Designing a minibinder for a DUF4296 domain-containing protein

The target is a DUF4296 domain-containing protein from a Saprospirales bacterium.

Target sequence: MSRFILFTIILILSSCNQDKTMDIDMSDEDVVAILQDVHLANSILLKYRIYERDSVSQILRSQIAEIHNISVEGIDYVMEQIQLSPAKYLALEKKTVENLKSMKDSLKLSLVVKAER

Starting binder: KKDEFYKEMQKHLSETELAETIAGPNIGYLIKILKQAIKDGDKELVAEVKEFFREIKESAKDFDGEFLAELLKALEEE

This is the structural model for those sequences.
Amino acid sequence: MSRFILFTIILILSSCNQDKTMDIDMSDEDVVAILQDVHLANSILLKYRIYERDSVSQILRSQIAEIHNISVEGIDYVMEQIQLSPAKYLALEKKTVENLKSMKDSLKLSLVVKAER
Amino acid sequence: KKDEFYKEMQKHLSETELAETIAGPNIGYLIKILKQAIKDGDKELVAEVKEFFREIKESAKDFDGEFLAELLKALEEE
């Protein structure tokens, strides 16, 4: 009987230490939304001169963090956590590409409709 | 502010090849995954990474598809 109580206490203590590895209280959809913004921001940065990129990156990362209600360090943490599992990372990237492609196709269709007017 | 951020991102997305948006920043890690999967003998993961590269290559004219093709060929010979 007392062994079940001790086991329960151990599980509670283990939960306290999981914050570092499970501090992504996010669905796959939420992670993908961050990935989409990170990819777009990094792609925009390539249009700046090399010595401007650090400053612009800080601005873009602050905007992403504000939009998603996380810290700037939280963006890095999410990116680090998904990379611990190569298969998970690839699955999330596939969904990110799918979403960006859908957005791009939607924008392209909108431009065609405008041009026909 | 949120609307302005997404308006700028949408403009960039409409003007930029999808493969440039995705693969350029992350190509190094994808290559690392591929190399490790080959070493581990994880044929399913190798196939998934290769298909992902192929899909990226097909989505962009300006993406360096010759580089990816040469990389995939070299890794297959290991």
């Amino acid at each position: 009987m007392s062994r079940f109580i001790l086991f329960t206490i151990i599980l509670i203590l283990s939960s306290c230490n999981q914050d570092k590895t499970m501090d992504i209280d996010m669905s796959d959809e939420d992670v993908v939304a961050i990935l989409q913004d990170v990819h777009l921001a990094n792609s925009i940065l390539l249009k700046y001169r090399i010595y401007e990129r650090d400053s612009v990156s800080q601005i873009l990362r602050s905007q992403i963090a504000e939009i998603h209600n996380i810290s700037v360090e939280g963006i890095d943490y999410v990116m680090e956590q998904i990379q611990l599992s190569p298969a998970k990372y690839l699955a999330l990237e596939k969904k990110t590409v799918e979403n960006l492609k859908s957005m791009k196709d939607s924008l392209k269709l909108s431009l065609v409709v405008k041009a026909e007017r | 502010k949120k609307d302005e951020f997404y308006k700028e991102m949408q403009k960039h997305l409409s003007e930029t090849e999808l493969a440039e948006t995705i693969a350029g920043p992350n190509i190094g890690y994808l290559i690392k995954i591929l190399k490790q999967a080959i070493k581990d003998g994880d044929k399913e993961l190798v196939a998934e990474v290769k298909e992902f590269f192929r899909e990226i290559k097909e989505s962009a004219k300006d993406f360096d598809g010759e580089f990816l093709a040469e990389l995939l060929k070299a890794l297959e010979e290991e």

Every structure and effect described here is a prediction, and none rests on a binding measurement.

What does Phe5Tyr + Glu8Lys + Phe52Arg do to the starting binder? In helix 1, Phe5 lies against target Asp37, Gln63, Ile64 and Ile67, and Glu8 grazes target Ile44. Phe52, in helix 4, covers target Leu90, Glu93, Lys94 and Val97.

Result: Predicted affinity is much lower, and the mutant cannot be placed reliably. Adding polar groups at two largely greasy contacts may be the cause. The starting binder remains the working design.

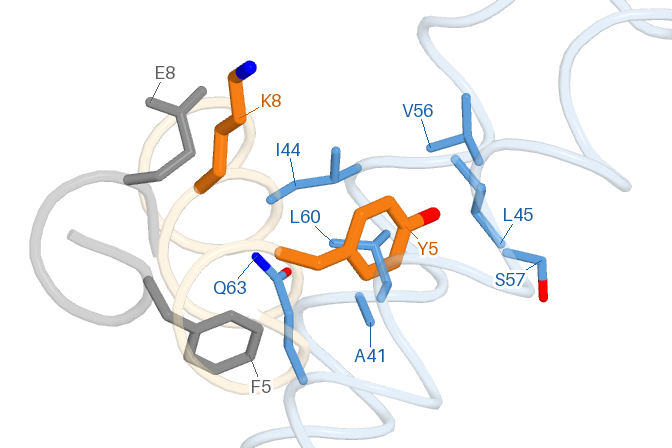
Phe5Tyr and Glu8Lys overlaid on the earlier pose near target Ile44, Leu60 and Gln63, with old side chains gray, new ones orange and target residues blue. In every panel, a dashed line is a polar contact in that particular model; the discussion ignores those that don't recur across predictions.

How does Glu8Arg + Gln10Val + Leu18Glu fare? Glu8 skims target Ile44, Gln10 meets target Leu107, and Leu18, in helix 2, rests on target Leu100 and Lys101.

Result: The modelled interaction gets weaker, with no trustworthy pose, and the mutant is dropped. A carboxylate beside Leu100 is a plausible liability, though the changes cannot be separated.

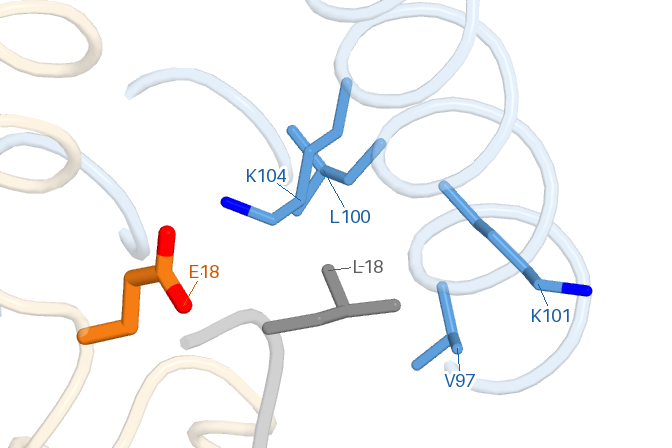
Leu18Glu overlaid on the earlier pose near target Leu100 and Lys101.

What follows from His12Gln + Thr21Ile + Tyr29Arg? His12 hydrogen-bonds to target Ser43 and touches Ile44 and Lys47, while Thr21 meets target Leu40. Tyr29, in helix 3, contacts target Tyr89 and bonds to the backbone of Gln83.

Result: Predicted affinity is higher, and this becomes the working design. Gln12 hydrogen-bonds to both Ser43 and Lys47 and reaches Leu40. Ile21 adds target His39, and Arg29 keeps both neighbours without the backbone bond. A flexible amide at the polar edge and more hydrocarbon beside Leu40 may both help.

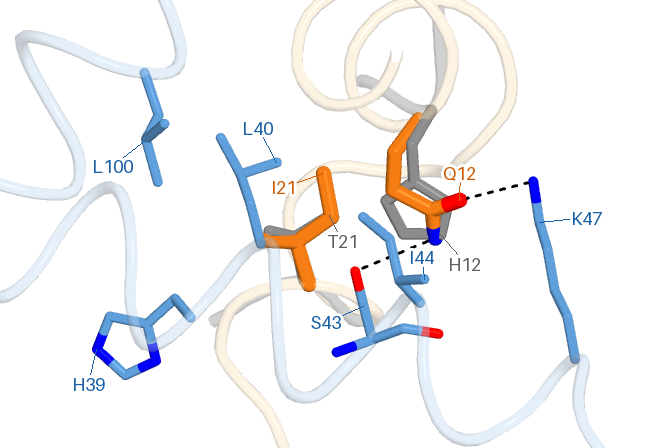
His12Gln and Thr21Ile with target His39, Leu40, Ser43 and Lys47.

What about Ser14Ala + Phe52His + Ser59Asp? The backbone of Ser14 bonds to target Lys104, and Phe52 spans target Leu90, Glu93, Lys94 and Val97. Ser59, in helix 4, has no lasting partner.

Result: The modelled interaction gets stronger, so all three changes are kept. Ala14 retains the backbone bond, His52 gives up only Glu93, and Asp59 forms a salt bridge with target Lys101. That charge pair is an appealing explanation, but it is not tested alone.

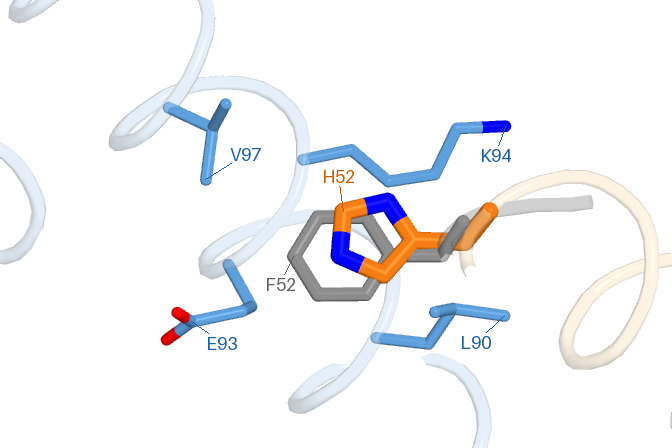
Phe52His with target Leu90, Glu93, Lys94 and Val97.

Where does Leu18Ile + Asn26Ala + Phe67Ile lead? Leu18 touches target Leu100 and Lys101. Asn26, in helix 3, now sits by target His39 and hydrogen-bonds to Glu93. Phe67, in helix 5, is away from the interface.

Result: Predicted affinity is lower, and the working design stands. Ile18 adds target Lys104, while Ala26 loses the hydrogen bond. Ile67 still meets no target residue, so any cost there might lie in the binder's own packing.

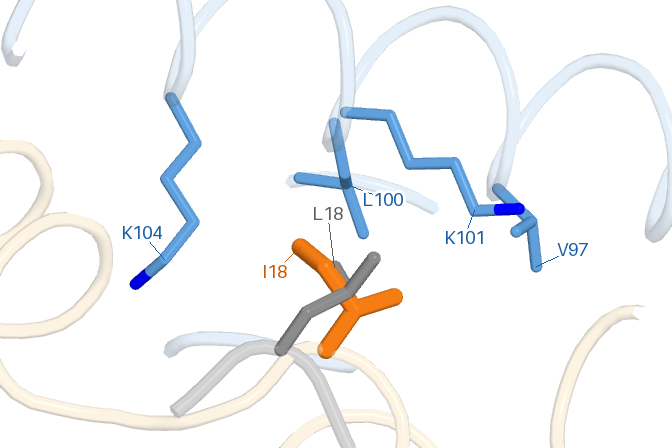
Leu18Ile with target Leu100, Lys101 and Lys104.

What happens with Thr16Asn + Ile22Val + Pro25Ile? Thr16, in a loop, bonds to target Lys47 and, through its backbone, to Lys104. Ile22, in helix 2, meets target Val97. Pro25, early in helix 3, brushes target Asn42.

Result: The modelled interaction gets much weaker, leaving no dependable pose, and nothing is kept. Proline often helps to start a helix, so replacing it may disturb the binder's shape, as might altering the loop.

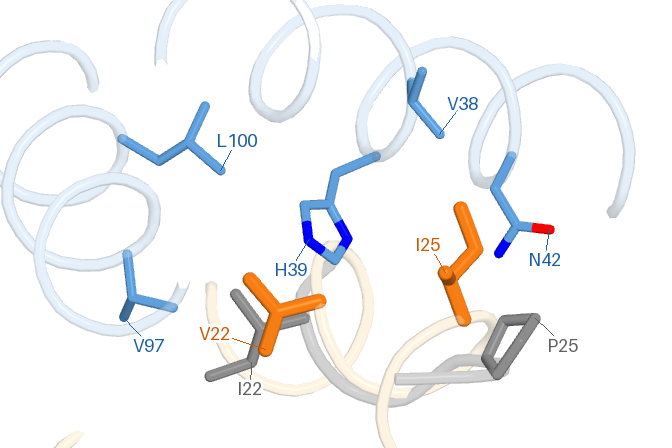
Ile22Val and Pro25Ile with target His39, Asn42 and Val97.

How does the binder respond to Phe5Leu + Leu18Ile + Gly28Pro? Phe5 lies against target Gln63, Ile64 and Ile67, and Leu18 against target Leu100 and Lys101. Gly28, in helix 3, makes no lasting contact.

Result: This mutant has lower predicted affinity and is set aside. Ile18 again reaches Lys104, but Leu5 holds only Gln63, apparently too small to span the two isoleucines. Pro28 gains no partner and could strain its helix.

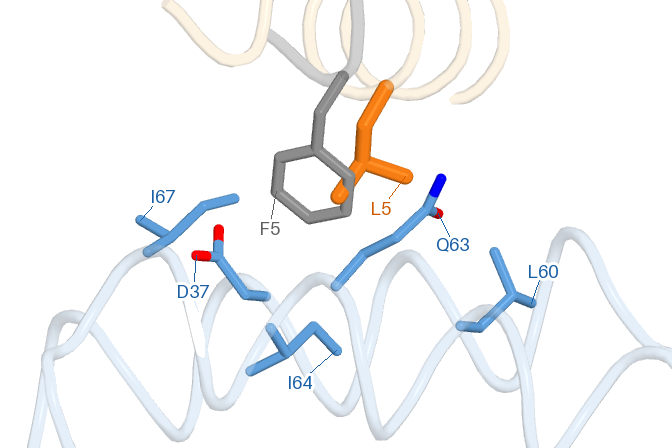
Phe5Leu with target Gln63, Ile64 and Ile67.

What is the effect of Leu13Val + Leu18Phe + Glu48Gln? Leu13, in helix 1, nestles among target Leu40, Leu100, Met103, Lys104 and Leu107. Leu18 meets target Leu100 and Lys101, and Glu48, in helix 4, skims target Leu90.

Result: Predicted affinity is essentially unchanged, so the working design stays. Val13 loses Leu100, Phe18 adds target Val97 and Lys104, and Gln48 remains peripheral. The larger side chain may compensate for the smaller one nearby.

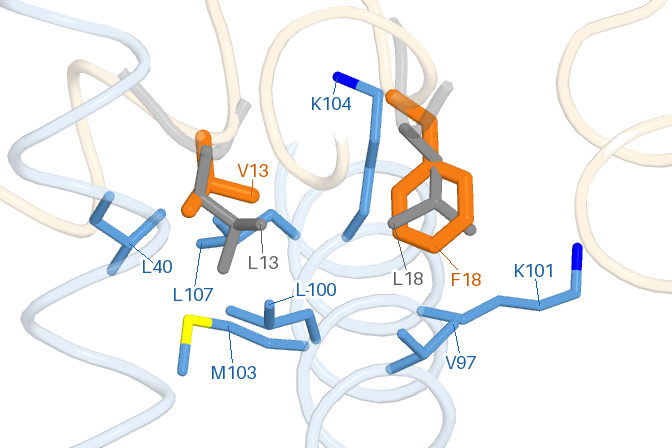
Leu13Val and Leu18Phe with target Leu40, Val97, Leu100 and Lys104.

What comes of Leu18Ile + Glu77Leu? Leu18 still rests on target Leu100 and Lys101, and Glu77, near the binder's end, has no steady partner.

Result: The modelled interaction gets stronger, and both changes enter the working design. Ile18 adds Lys104, and binder Glu15 gains a salt bridge to target Lys47, while Leu77 stays off the interface. Ile18 makes the same contacts in two weaker mutants, so either their other changes outweigh it or Leu77 helps indirectly.

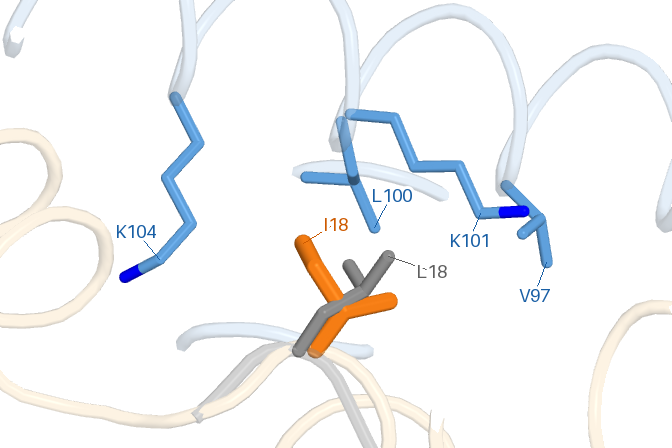
Leu18Ile with target Val97, Leu100, Lys101 and Lys104.

How does Asn26Ala + Leu30Tyr + Glu48Asn compare? Asn26 touches target His39 and Glu93. Leu30, in helix 3, sits against target Tyr89 and Leu90, and Glu48 grazes that same leucine.

Result: Predicted affinity is lower, and the changes are discarded. Tyr30 trades Leu90 for a hydrogen bond to Glu93, Ala26 and Asn48 make only faint contact, and binder Arg29 loses target Gln83. The ring may be too bulky here.

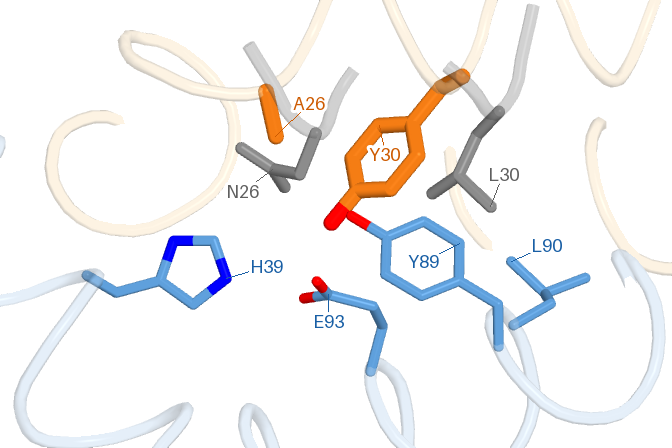
Leu30Tyr and Asn26Ala with target His39, Tyr89, Leu90 and Glu93.

What does Glu4Gly + Pro25Ile bring? Glu4, in helix 1, has no lasting target contact, and Pro25 only brushes target Asn42.

Result: The modelled interaction gets much weaker, and the working design holds. Gly4 touches no target residue. Ile25 reaches target His39 and Val97, but binder Gln12 loses a hydrogen bond to Ser43 and the Glu15 salt bridge disappears. Losing proline may shift the pose, and glycine may loosen helix 1.

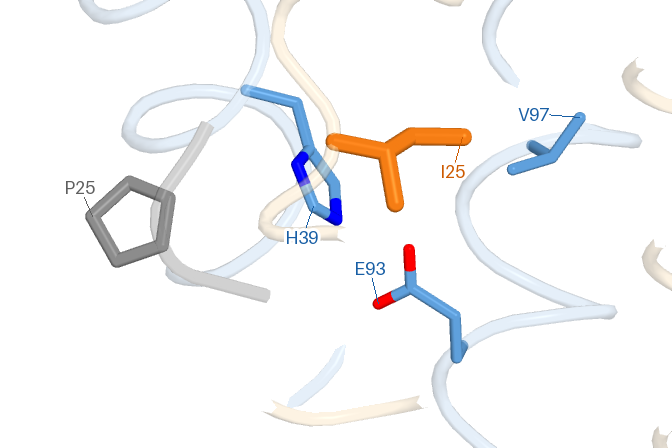
Pro25Ile near target His39, Glu93 and Val97, with the old binder overlaid on the new pose.

What is expected of Lys2Gly + Leu13Ile + Ile33Gln? Lys2 leans on target Ile67, and Leu13 contacts target Leu40, Met103, Lys104 and Leu107. Ile33, in helix 3, covers target Pro86 and Tyr89.

Result: Predicted affinity is much lower, so none is retained. Gly2 loses Ile67, Ile13 keeps its neighbours, and Gln33 adds a bond to the backbone of target Gln83. The contacts hardly explain so large a fall; a polar group on a greasy patch may contribute.

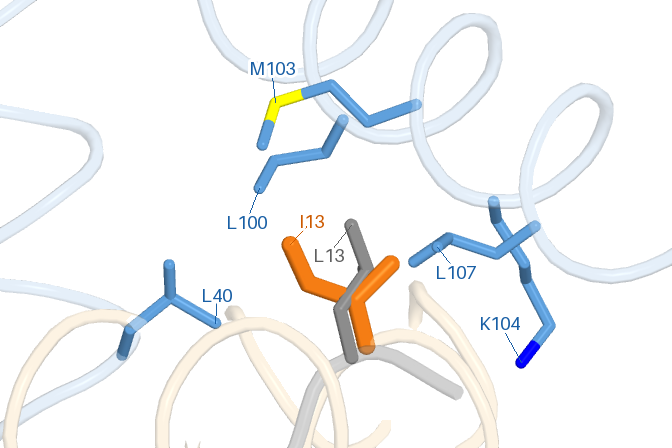
Leu13Ile with target Leu40, Met103, Lys104 and Leu107.

What happens with Met9Ile + His52Phe? Met9, in helix 1, bridges target Leu40 and Ile44, and His52 lies on target Leu90, Lys94 and Val97.

Result: The modelled interaction gets weaker, and the mutant is passed over. Phe52 regains target Glu93, but Ile9 loses Ile44. A short, branched side chain probably lacks methionine's reach, although reverting position 52 may also cost something.

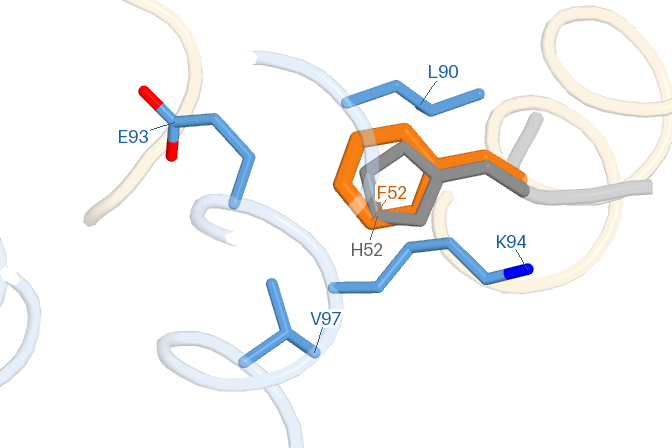
His52Phe with target Leu90, Glu93, Lys94 and Val97.

How does Ile22Val + Asn26Ala + Glu55Lys turn out? Ile22 meets target Val97, Asn26 touches target His39 and Glu93, and Glu55, in helix 4, skims target Lys101.

Result: Predicted affinity is higher, making this the working design. Val22 contacts both His39 and Val97, Ala26 touches the target only lightly, and Lys55 has no steady partner. Smaller side chains might let the surfaces settle together, but Val22 and Ala26 also occur in weaker mutants, so the cause is uncertain.

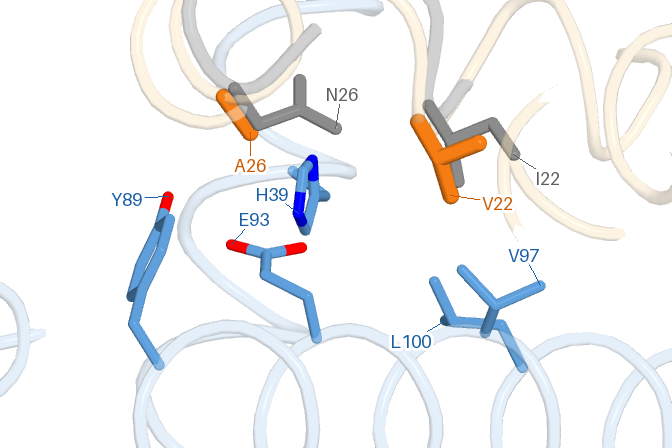
Ile22Val and Asn26Ala with target His39, Glu93 and Val97.

Where does Glu15Lys + Glu20Thr + Leu30Phe lead? Glu15, in helix 1, pairs with target Lys47. Glu20, in helix 2, grazes target Ser43, and Leu30 rests on target Tyr89 and Leu90.

Result: The modelled interaction gets much weaker, and the changes are left behind. Lys15 loses the salt bridge and puts positive charge near target Lys47 and Lys104, which probably repel it. Thr20 loses contact, while Phe30 adds target Glu93 but may crowd its site.

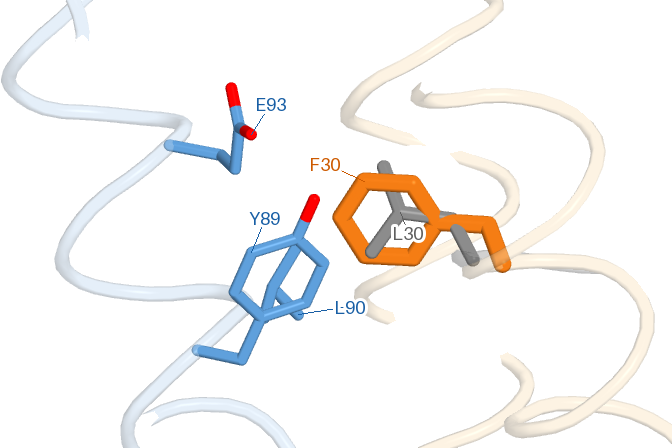
Leu30Phe with target Tyr89, Leu90 and Glu93.

What does Phe5Leu + Pro25Ile do? Phe5 spans target Asp37, Gln63, Ile64 and Ile67, while Pro25 lightly touches target Asn42.

Result: Predicted affinity is much lower, and the working design is unchanged. Leu5 again keeps only Gln63. Ile25 meets target Val38, His39 and Asn42, but these contacts seem not to repay the loss of the aromatic ring and the proline.

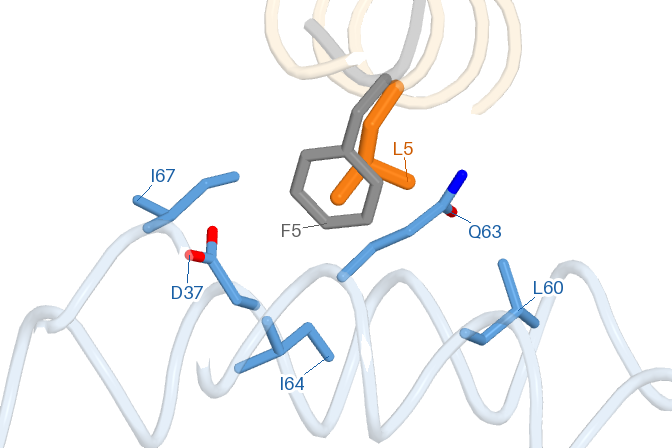
Phe5Leu with target Asp37, Gln63, Ile64 and Ile67.

The best design overall is the one reached with Ile22Val + Asn26Ala + Glu55Lys. It also carries His12Gln, Ser14Ala, Leu18Ile, Thr21Ile, Tyr29Arg, Phe52His, Ser59Asp and Glu77Leu. Its predicted affinity is much higher than the starting binder's, and its interface is modelled with confidence.

Final binder: KKDEFYKEMQKQLAETEIAEIVAGPAIGRLIKILKQAIKDGDKELVAEVKEHFRKIKEDAKDFDGEFLAELLKALELE

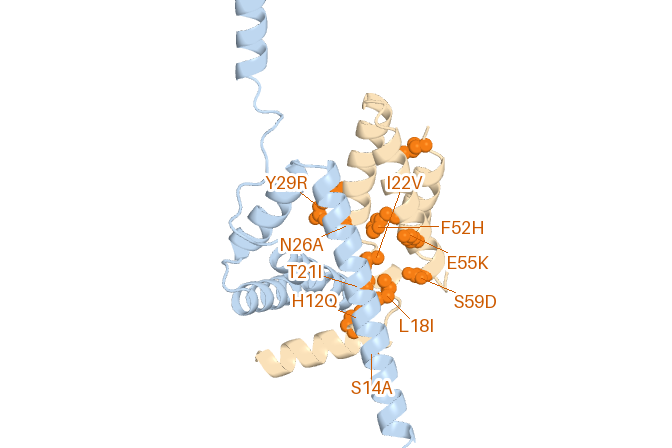
The final complex, with the target pale blue, the binder pale orange and side chains that differ from the start as orange spheres.

For this target, the predictions favor broad hydrophobic coverage, though no change is tested alone. Binder helix 1 supplies Phe5 against target Ile64 and Ile67, the long Met9 across Leu40 and Ile44, and Leu13 between Leu40 and Met103. Branched aliphatic residues at binder positions 18, 21 and 22 cover target Leu100, Leu40 and Val97. Binder Leu30, Ile33 and His52 cover the surface around target Pro86, Tyr89 and Leu90.

At the edges, the predictions favor polar partners: binder Gln12 for target Ser43 and Lys47, acids at binder positions 15 and 59 for Lys47 and Lys101, and backbone hydrogen bonds from positions 13, 14 and 16 to Lys104. They argue against replacing binder Phe5 or Pro25, shortening Met9, placing an aromatic ring at 30, putting positive charge at 15, and introducing glycine into helix 1.